# A nanobody on the helices of a sigma factor

We begin with a nanobody of 123 residues, lying across a largely helical face of its target, a sigma factor from Eubacteriales.

Here is the target, which may be just one domain of the protein: MGYSQSALVEGIKNKDVLAYEYMINKYTKTIYCLAYNILCQSLNREDIEECVSDVFLDAWVKINDFDQEKGNFRTWLLILTKCKALIYKRKKVLQMLLLSKD

And here is the starting design: QVQLVESGGGLVQAGGSLRLSCAASGATSGIRIMTWFRQAPGKEREFVAAVGRFGSLTTYLPSVKGRFTISRDNAKNTVYLQMSSLKPEDTAVYYCGGFAFSGPGFDYAKTYWGQGTQVTVSS

This is the structural model for those sequences.
Amino acid sequence: MGYSQSALVEGIKNKDVLAYEYMINKYTKTIYCLAYNILCQSLNREDIEECVSDVFLDAWVKINDFDQEKGNFRTWLLILTKCKALIYKRKKVLQMLLLSKD
Amino acid sequence: QVQLVESGGGLVQAGGSLRLSCAASGATSGIRIMTWFRQAPGKEREFVAAVGRFGSLTTYLPSVKGRFTISRDNAKNTVYLQMSSLKPEDTAVYYCGGFAFSGPGFDYAKTYWGQGTQVTVSS
Repeated sequence: MGYSQSALVEGIKNKDVLAYEYMINKYTKTIYCLAYNILCQSLNREDIEECVSDVFLDAWVKINDFDQEKGNFRTWLLILTKCKALIYKRKKVLQMLLLSKD
Repeated sequence: QVQLVESGGGLVQAGGSLRLSCAASGATSGIRIMTWFRQAPGKEREFVAAVGRFGSLTTYLPSVKGRFTISRDNAKNTVYLQMSSLKPEDTAVYYCGGFAFSGPGFDYAKTYWGQGTQVTVSS
């Protein structure tokens, strides 16, 4: 069962559960790969998985910010992933600096 | 292997309040997003609210925003929907949903549903 980009985006705008499940099934490996590449030296697997989960919820929350006329959905998800992963990385760096103070 | 059980529905007058609960049991560690949907007679199932694992990211159907609050207690594996200022158009069966996915190279994303709880708002 497949979606065109326009059908998928419209389903996510309408909070259609099947559209959301399709997005997760289609894009998790891609998104995880990018998040892993950014975070693997900083965070464990569980934290990276949480980052990926936040990306999918962000997509649901922010879908009205996506402009189909200006880009493709896969690229937009990767942009969300990079932004979220960098936030996770900055939180870890701050935590490490605080722990280095005796 | 995951069961979702809703409770807290009932009959309430317009302007009243109800708190729905959804208890998750079984292999719940993979459930990342919890949701509420509702279905009124003769209508399609409608999204109501969603919450992420730690409660900080939420989204709502515009018509319930400000009246409904979704929250999550991970120690109890329970999600709540606090409903206030209820209106007759909120009358529906409310369904709890959970989106599970885990691990690198995910080979599944799985959706779980409860059986629903009836909310009836009289005028």

Numbering runs sequentially along each chain, without an antibody scheme. Every structure is a computer prediction, and every effect comes from comparing predicted interfaces, with nothing measured.

The binder lays I33 of CDR1, with F99 and F101 of CDR3, over a hydrophobic patch formed by target V17, Y20, I24, F56, L57 and W60. Beside it, binder R32 and R53 form salt bridges with an acidic edge at target E49 and E50. We compare each variant with the template, the best design so far, and carry substitutions forward only when the variant improves on it.

## F101D, F106Y and Y108N

Upon F101D, F106Y and Y108N in CDR3, the complex is predicted to form less readily. In the template, F101 rests against target I24, S53 and F56, and F106 against target T28. The variant has no reliable pose, but a charge facing that hydrophobic patch is a likely problem.

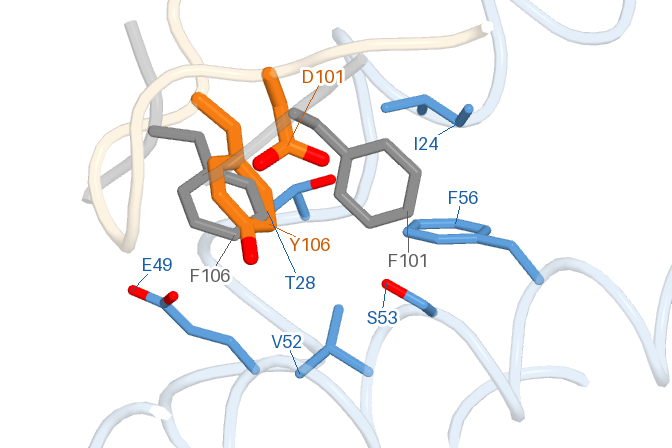
F106Y and F101D near target I24, T28 and F56, with old side chains gray, new ones orange and target residues blue. Throughout, dashed lines are the polar contacts of just the one model drawn; only those that persist from model to model count as bonds in the text.

## R53G, L57I and G103A

For R53G, L57I and G103A, the prediction is that binding holds. CDR2 gives up a salt bridge to target E50, and CDR3 a backbone hydrogen bond to target E49, while binder I57 meets target D54 and L57. Neither lost bond seems essential.

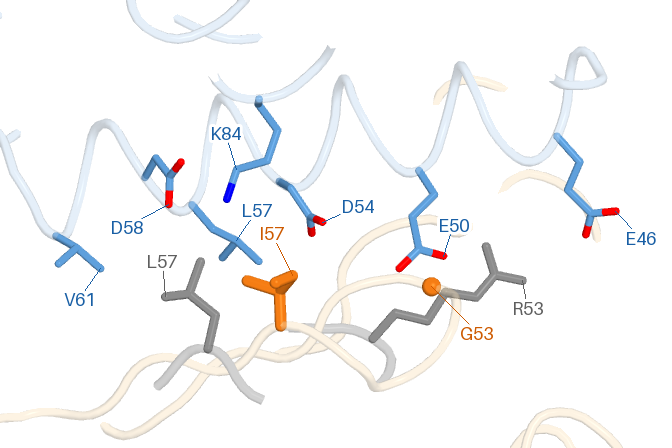
L57I and R53G beside target E50, D54 and L57.

## G52M and R53N

When we model G52M and R53N in CDR2, the complex is destabilized, and no dependable pose emerges. Losing binder R53 is tolerable in the previous variant, so I suspect the methionine, which may crowd a spot where glycine just grazes target L57.

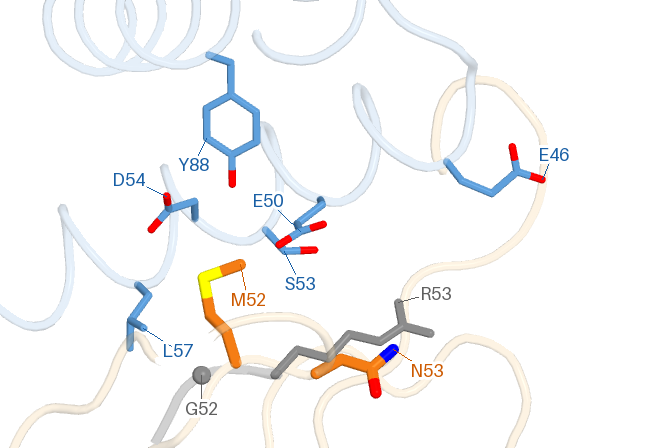
G52M and R53N with target E50, D54 and L57.

## F54S, L57V and F101W

Provided F54S, L57V and F101W are present, the binder's predicted hold tightens, and this becomes our template. In CDR2, S54 replaces packing against target E50 with a backbone hydrogen bond, and V57 meets target D54 and L57. Binder W101 keeps the phenylalanine's partners, target I24, S53 and F56. Its larger ring may cover them better, though we cannot divide the credit.

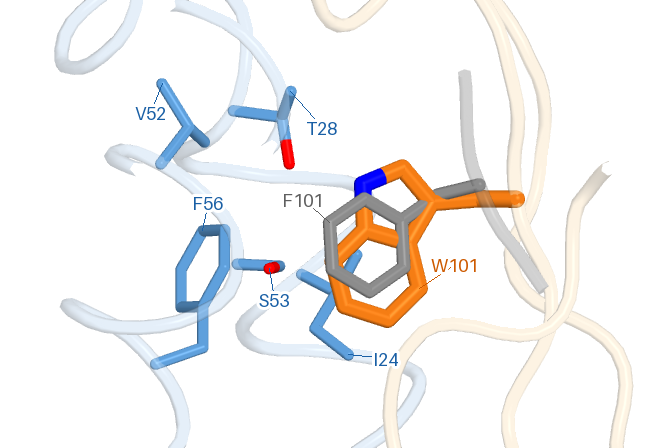
F101W among target I24, S53 and F56.

## F99N and K110R

With F99N and K110R in CDR3, the modeled complex forms less readily. Binder F99 spans target V17, Y20, E21 and W60; asparagine reaches only target Y20 and I24, and the pose shifts. Binder position 110 hardly participates either way, so the lost ring probably outweighs a new hydrogen bond to target Y20.

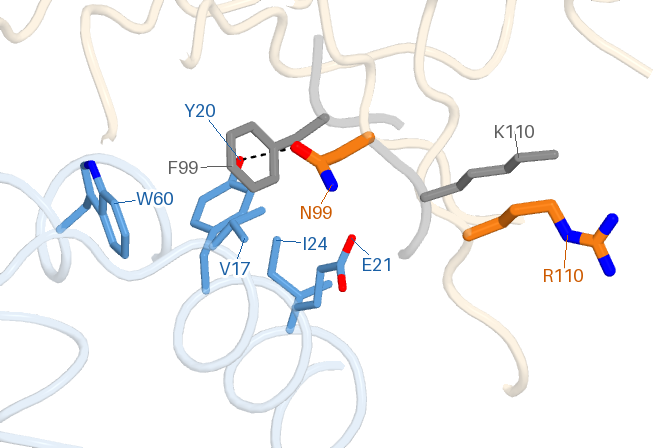
F99N and K110R near target V17, Y20, E21 and W60.

## S54T and V57F

Take S54T and V57F in CDR2: predicted binding worsens. Binder F57 adds contacts with target D58 and K84, but T54 loses the backbone hydrogen bond to target E50. Extra bulk may keep this loop from seating well.

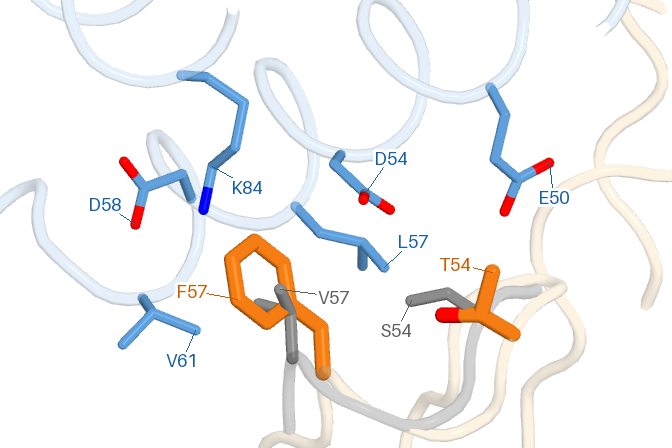
V57F and S54T beside target E50, D58 and K84.

## F106D and T111V

When F106D and T111V are modeled in CDR3, the complex is about as stable. Binder position 106 lets go of target K29. Valine lacks threonine's hydroxyl and its hydrogen bond to target E21, but keeps the backbone bond and the packing against target V17, which may suffice.

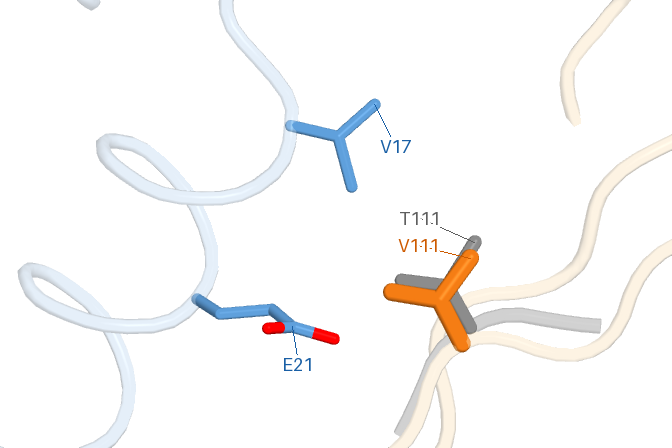
T111V with target V17 and E21.

## A50Q, V57T and T59Y

With A50Q, V57T and T59Y in CDR2, we expect the hold to loosen. Binder position 50 trades contact with target W60 for a hydrogen bond to target Y20 and packing against target L57. Binder T57 loses target D54, while Y59 stays on target V61. Added polarity may suit this largely hydrophobic surface poorly.

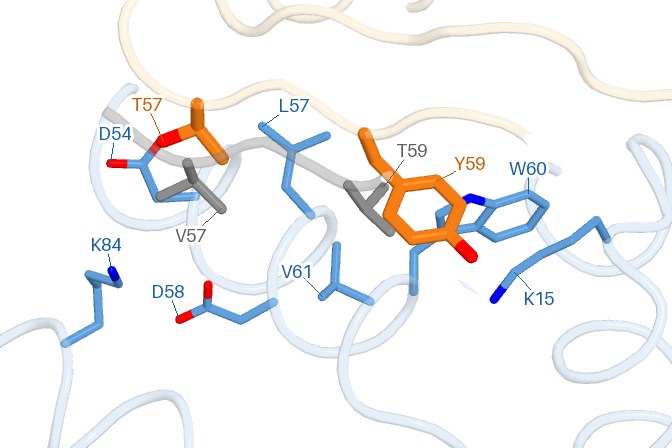
T59Y and V57T near target D54, L57 and V61.

## R53Y and A109I

Upon R53Y and A109I, the complex is computed to form less readily. Tyrosine gives up a salt bridge to target E46 and a backbone hydrogen bond to target E50. In CDR3, isoleucine reaches target T28 but loses the backbone bond to target N25. Either substitution could be responsible.

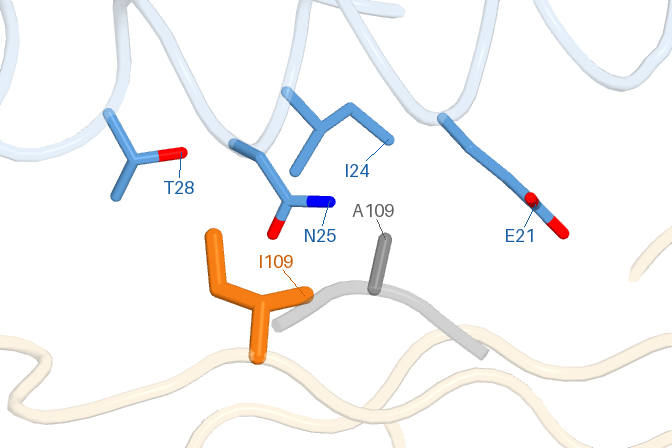
A109I among target E21, I24, N25 and T28.

## I33F, F99D and Y108R

For I33F, F99D and Y108R, predicted binding is far worse, with no trustworthy pose. In the template, I33 and F99 together cover target V17, Y20, L57 and W60. Burying an aspartate there, near target E21, is plausibly costly, although the other substitutions may contribute.

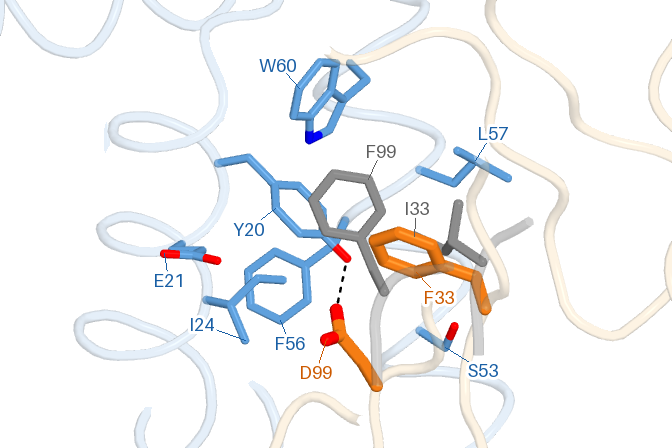
I33F and F99D with target Y20, E21, L57 and W60.

## S29F, G105E and Y108P

Modeling S29F, G105E and Y108P leaves the complex essentially unaffected. Position 29 in CDR1 makes no lasting contact before or after, and binder E105 and P108 only brush target R45 and N25. Their predecessors are just as peripheral, which probably explains the tolerance.

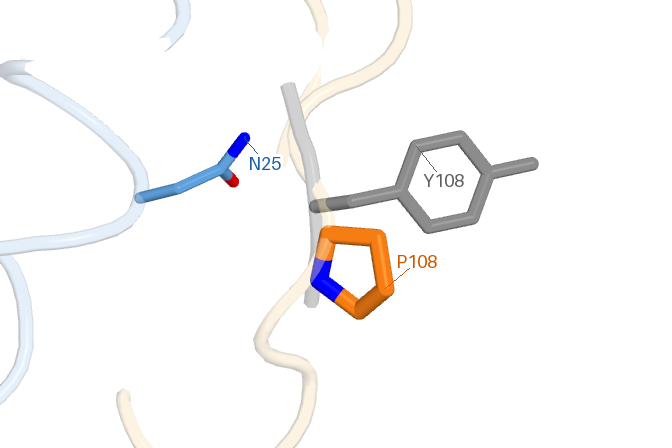
Y108P beside target N25.

## R32N and P104W

Once R32N and P104W are present, the computed hold loosens. Binder R32 forms salt bridges with target E46, E49 and E50, whereas the short, neutral asparagine scarcely reaches that edge. In CDR3, tryptophan loses proline's contact with target Y32. Both losses may matter.

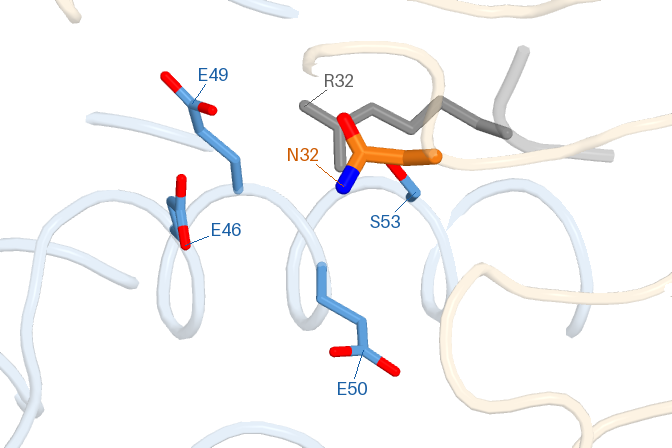
R32N near target E46, E49 and E50.

## G52S and P104S

Upon G52S and P104S, the complex is predicted to form far more readily, and we have a new template. Binder S104 keeps the contact with target Y32, adds target E49 and hydrogen-bonds to target R45. Binder W101 also gains a hydrogen bond to target T28. Since S52 in CDR2 only skims the target, the contacts point toward S104, but no variant isolates it.

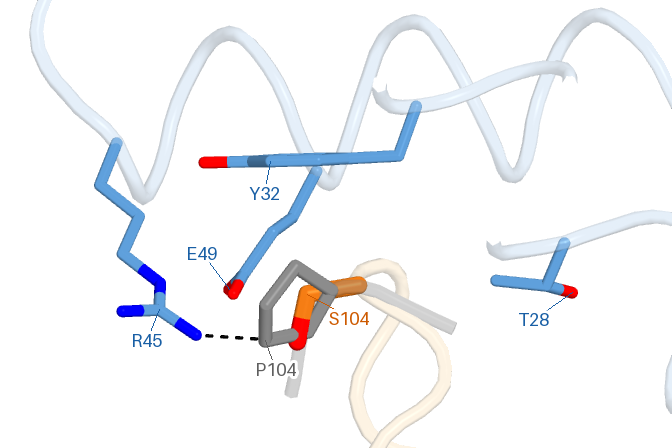
P104S among target T28, Y32, R45 and E49.

## A50L and G103V

Consider A50L and G103V: predicted binding worsens. Binder V103 packs against target Y32 and E49, which glycine merely grazes, and L50 stays on target W60. But binder T35 and F47 both lose that tryptophan, so perhaps leucine pushes its neighbors away from it.

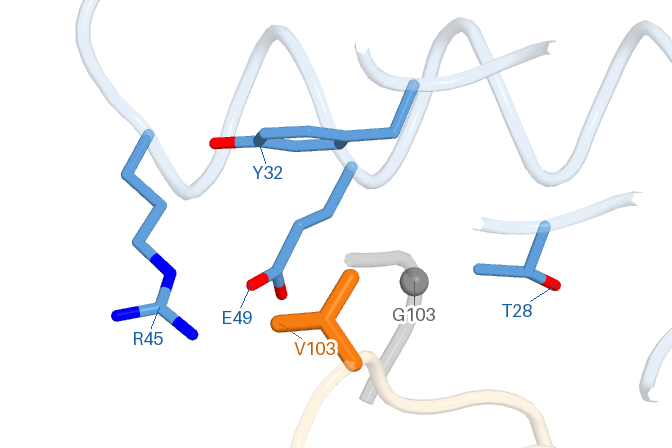
G103V beside target Y32 and E49.

## R32Y and S52D

When we model R32Y and S52D, the complex is greatly destabilized, and the binder cannot be placed with confidence. Tyrosine cannot replace arginine's salt bridges to target E49 and E50, and aspartate arrives beside target D54. Repulsion from this acidic edge is a reasonable guess.

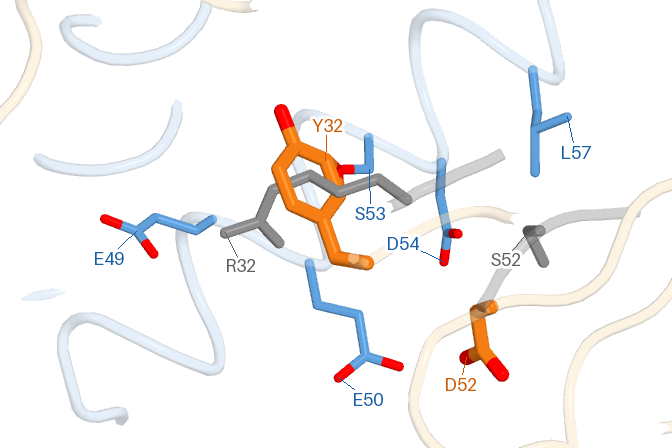
R32Y and S52D with target E49, E50 and D54.

## R32K and S56G

With R32K and S56G present, the predicted hold stays about the same. Lysine keeps the contact with target S53 but forms neither salt bridge, and G56 in CDR2 loses only a glancing touch on target D54. Positive charge near this edge may matter more than any particular pairing.

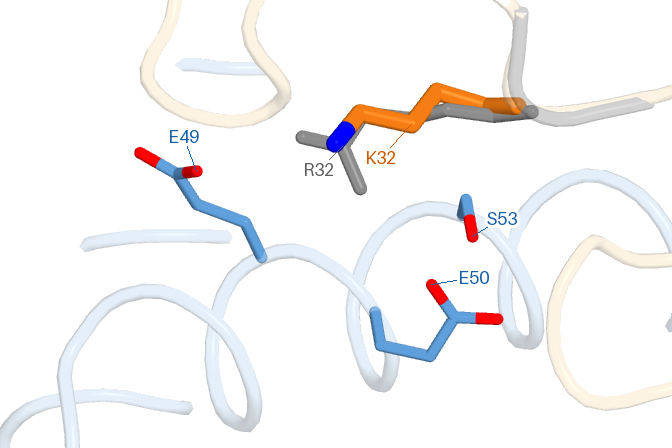
R32K near target E49, E50 and S53.

## T35D and F99E

Upon T35D and F99E, the modeled complex forms far less readily, and no pose is convincing. In the template, T35 of CDR1 and F99 both lie against target W60. Two carboxylates would probably be expensive to strip of water there.

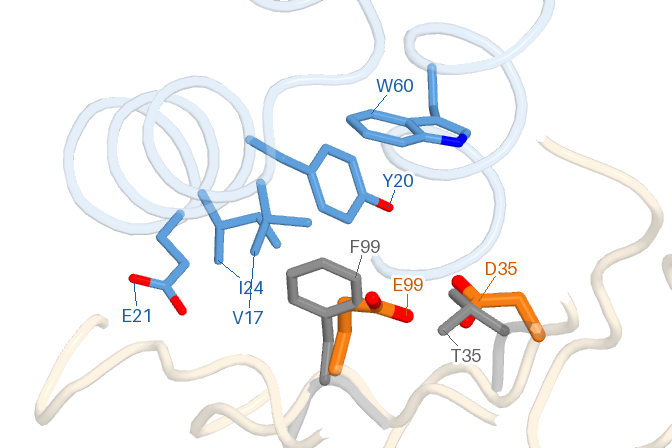
F99E and T35D beside target V17, Y20 and W60.

## G103P, D107T and Y108R

For G103P, D107T and Y108R in CDR3, predicted binding improves, and the variant becomes the template. Proline settles against target E49 and V52, which glycine only brushes, and may stiffen the loop. Binder positions 107 and 108 keep similar contacts with target N25. Elsewhere, binder I33 and S52 gain packing, while R32 and R53 lose their salt bridges to target E50. The gain belongs to the three substitutions together.

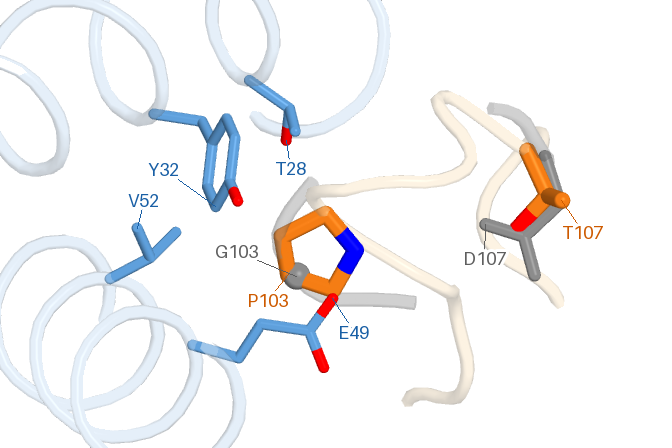
G103P and D107T with target Y32, E49 and V52.

## S102N, F106L and T111I

When S102N, F106L and T111I are modeled in CDR3, stability is about unchanged, so the template stays. Binder N102, like serine, hardly reaches target E49, and L106 loses target K29 and Y32. Binder I111 keeps target V17 and the backbone bond to target E21, again suggesting that the hydroxyl is dispensable.

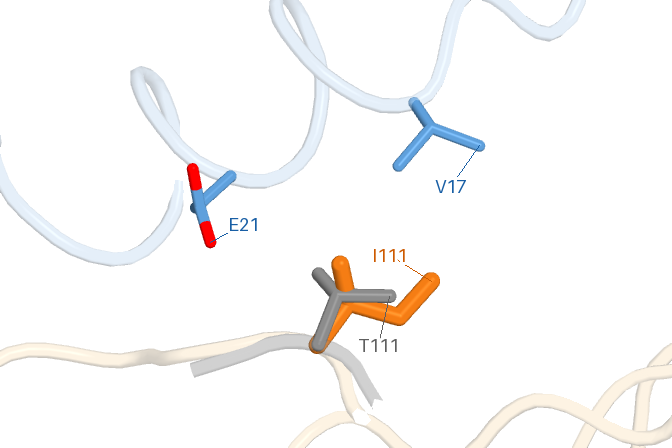
T111I beside target V17 and E21.

## What this target wants

The best design carries G52S, F54S, L57V, F101W, G103P, P104S, D107T and Y108R. It is predicted to bind far better than the start, with a confidently modeled interface.

Here is its sequence: QVQLVESGGGLVQAGGSLRLSCAASGATSGIRIMTWFRQAPGKEREFVAAVSRSGSVTTYLPSVKGRFTISRDNAKNTVYLQMSSLKPEDTAVYYCGGFAWSPSGFTRAKTYWGQGTQVTVSS

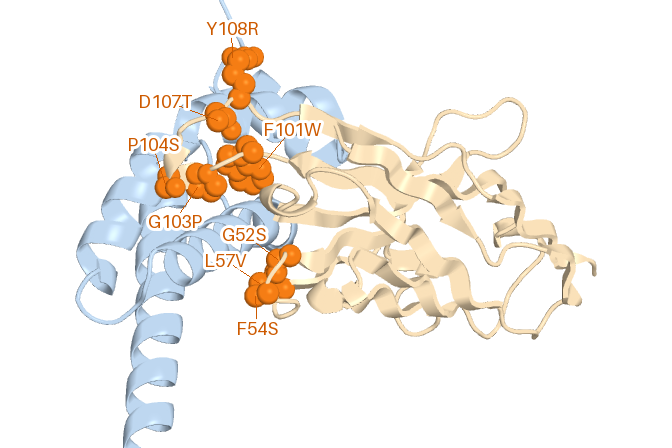
The whole final complex, with the target pale blue, the binder pale orange and side chains that differ from the start as orange spheres.

The predictions favor a hydrophobic center, with binder I33 and the aromatic F99 and W101 covering target Y20, I24, F56 and W60, supported by framework F37, F47 and W113. They favor small residues in CDR2, where A50 and V57 pack and S52, S54 and S56 hydrogen-bond to target D54. Near target E49, they favor a positive side chain at binder position 32, with proline at 103 and serine at 104. Binder A109 and T111 add backbone hydrogen bonds to target N25 and E21, while binder positions 29, 105, 106 and 108, and the side chain at 111, appear more forgiving.

Because substitutions always come in groups, these preferences remain inferences. With that caution, the predictions argue against polar replacements for binder F99, acidic residues at binder positions 35, 52, 99 and 101, and added bulk at 50 and 52.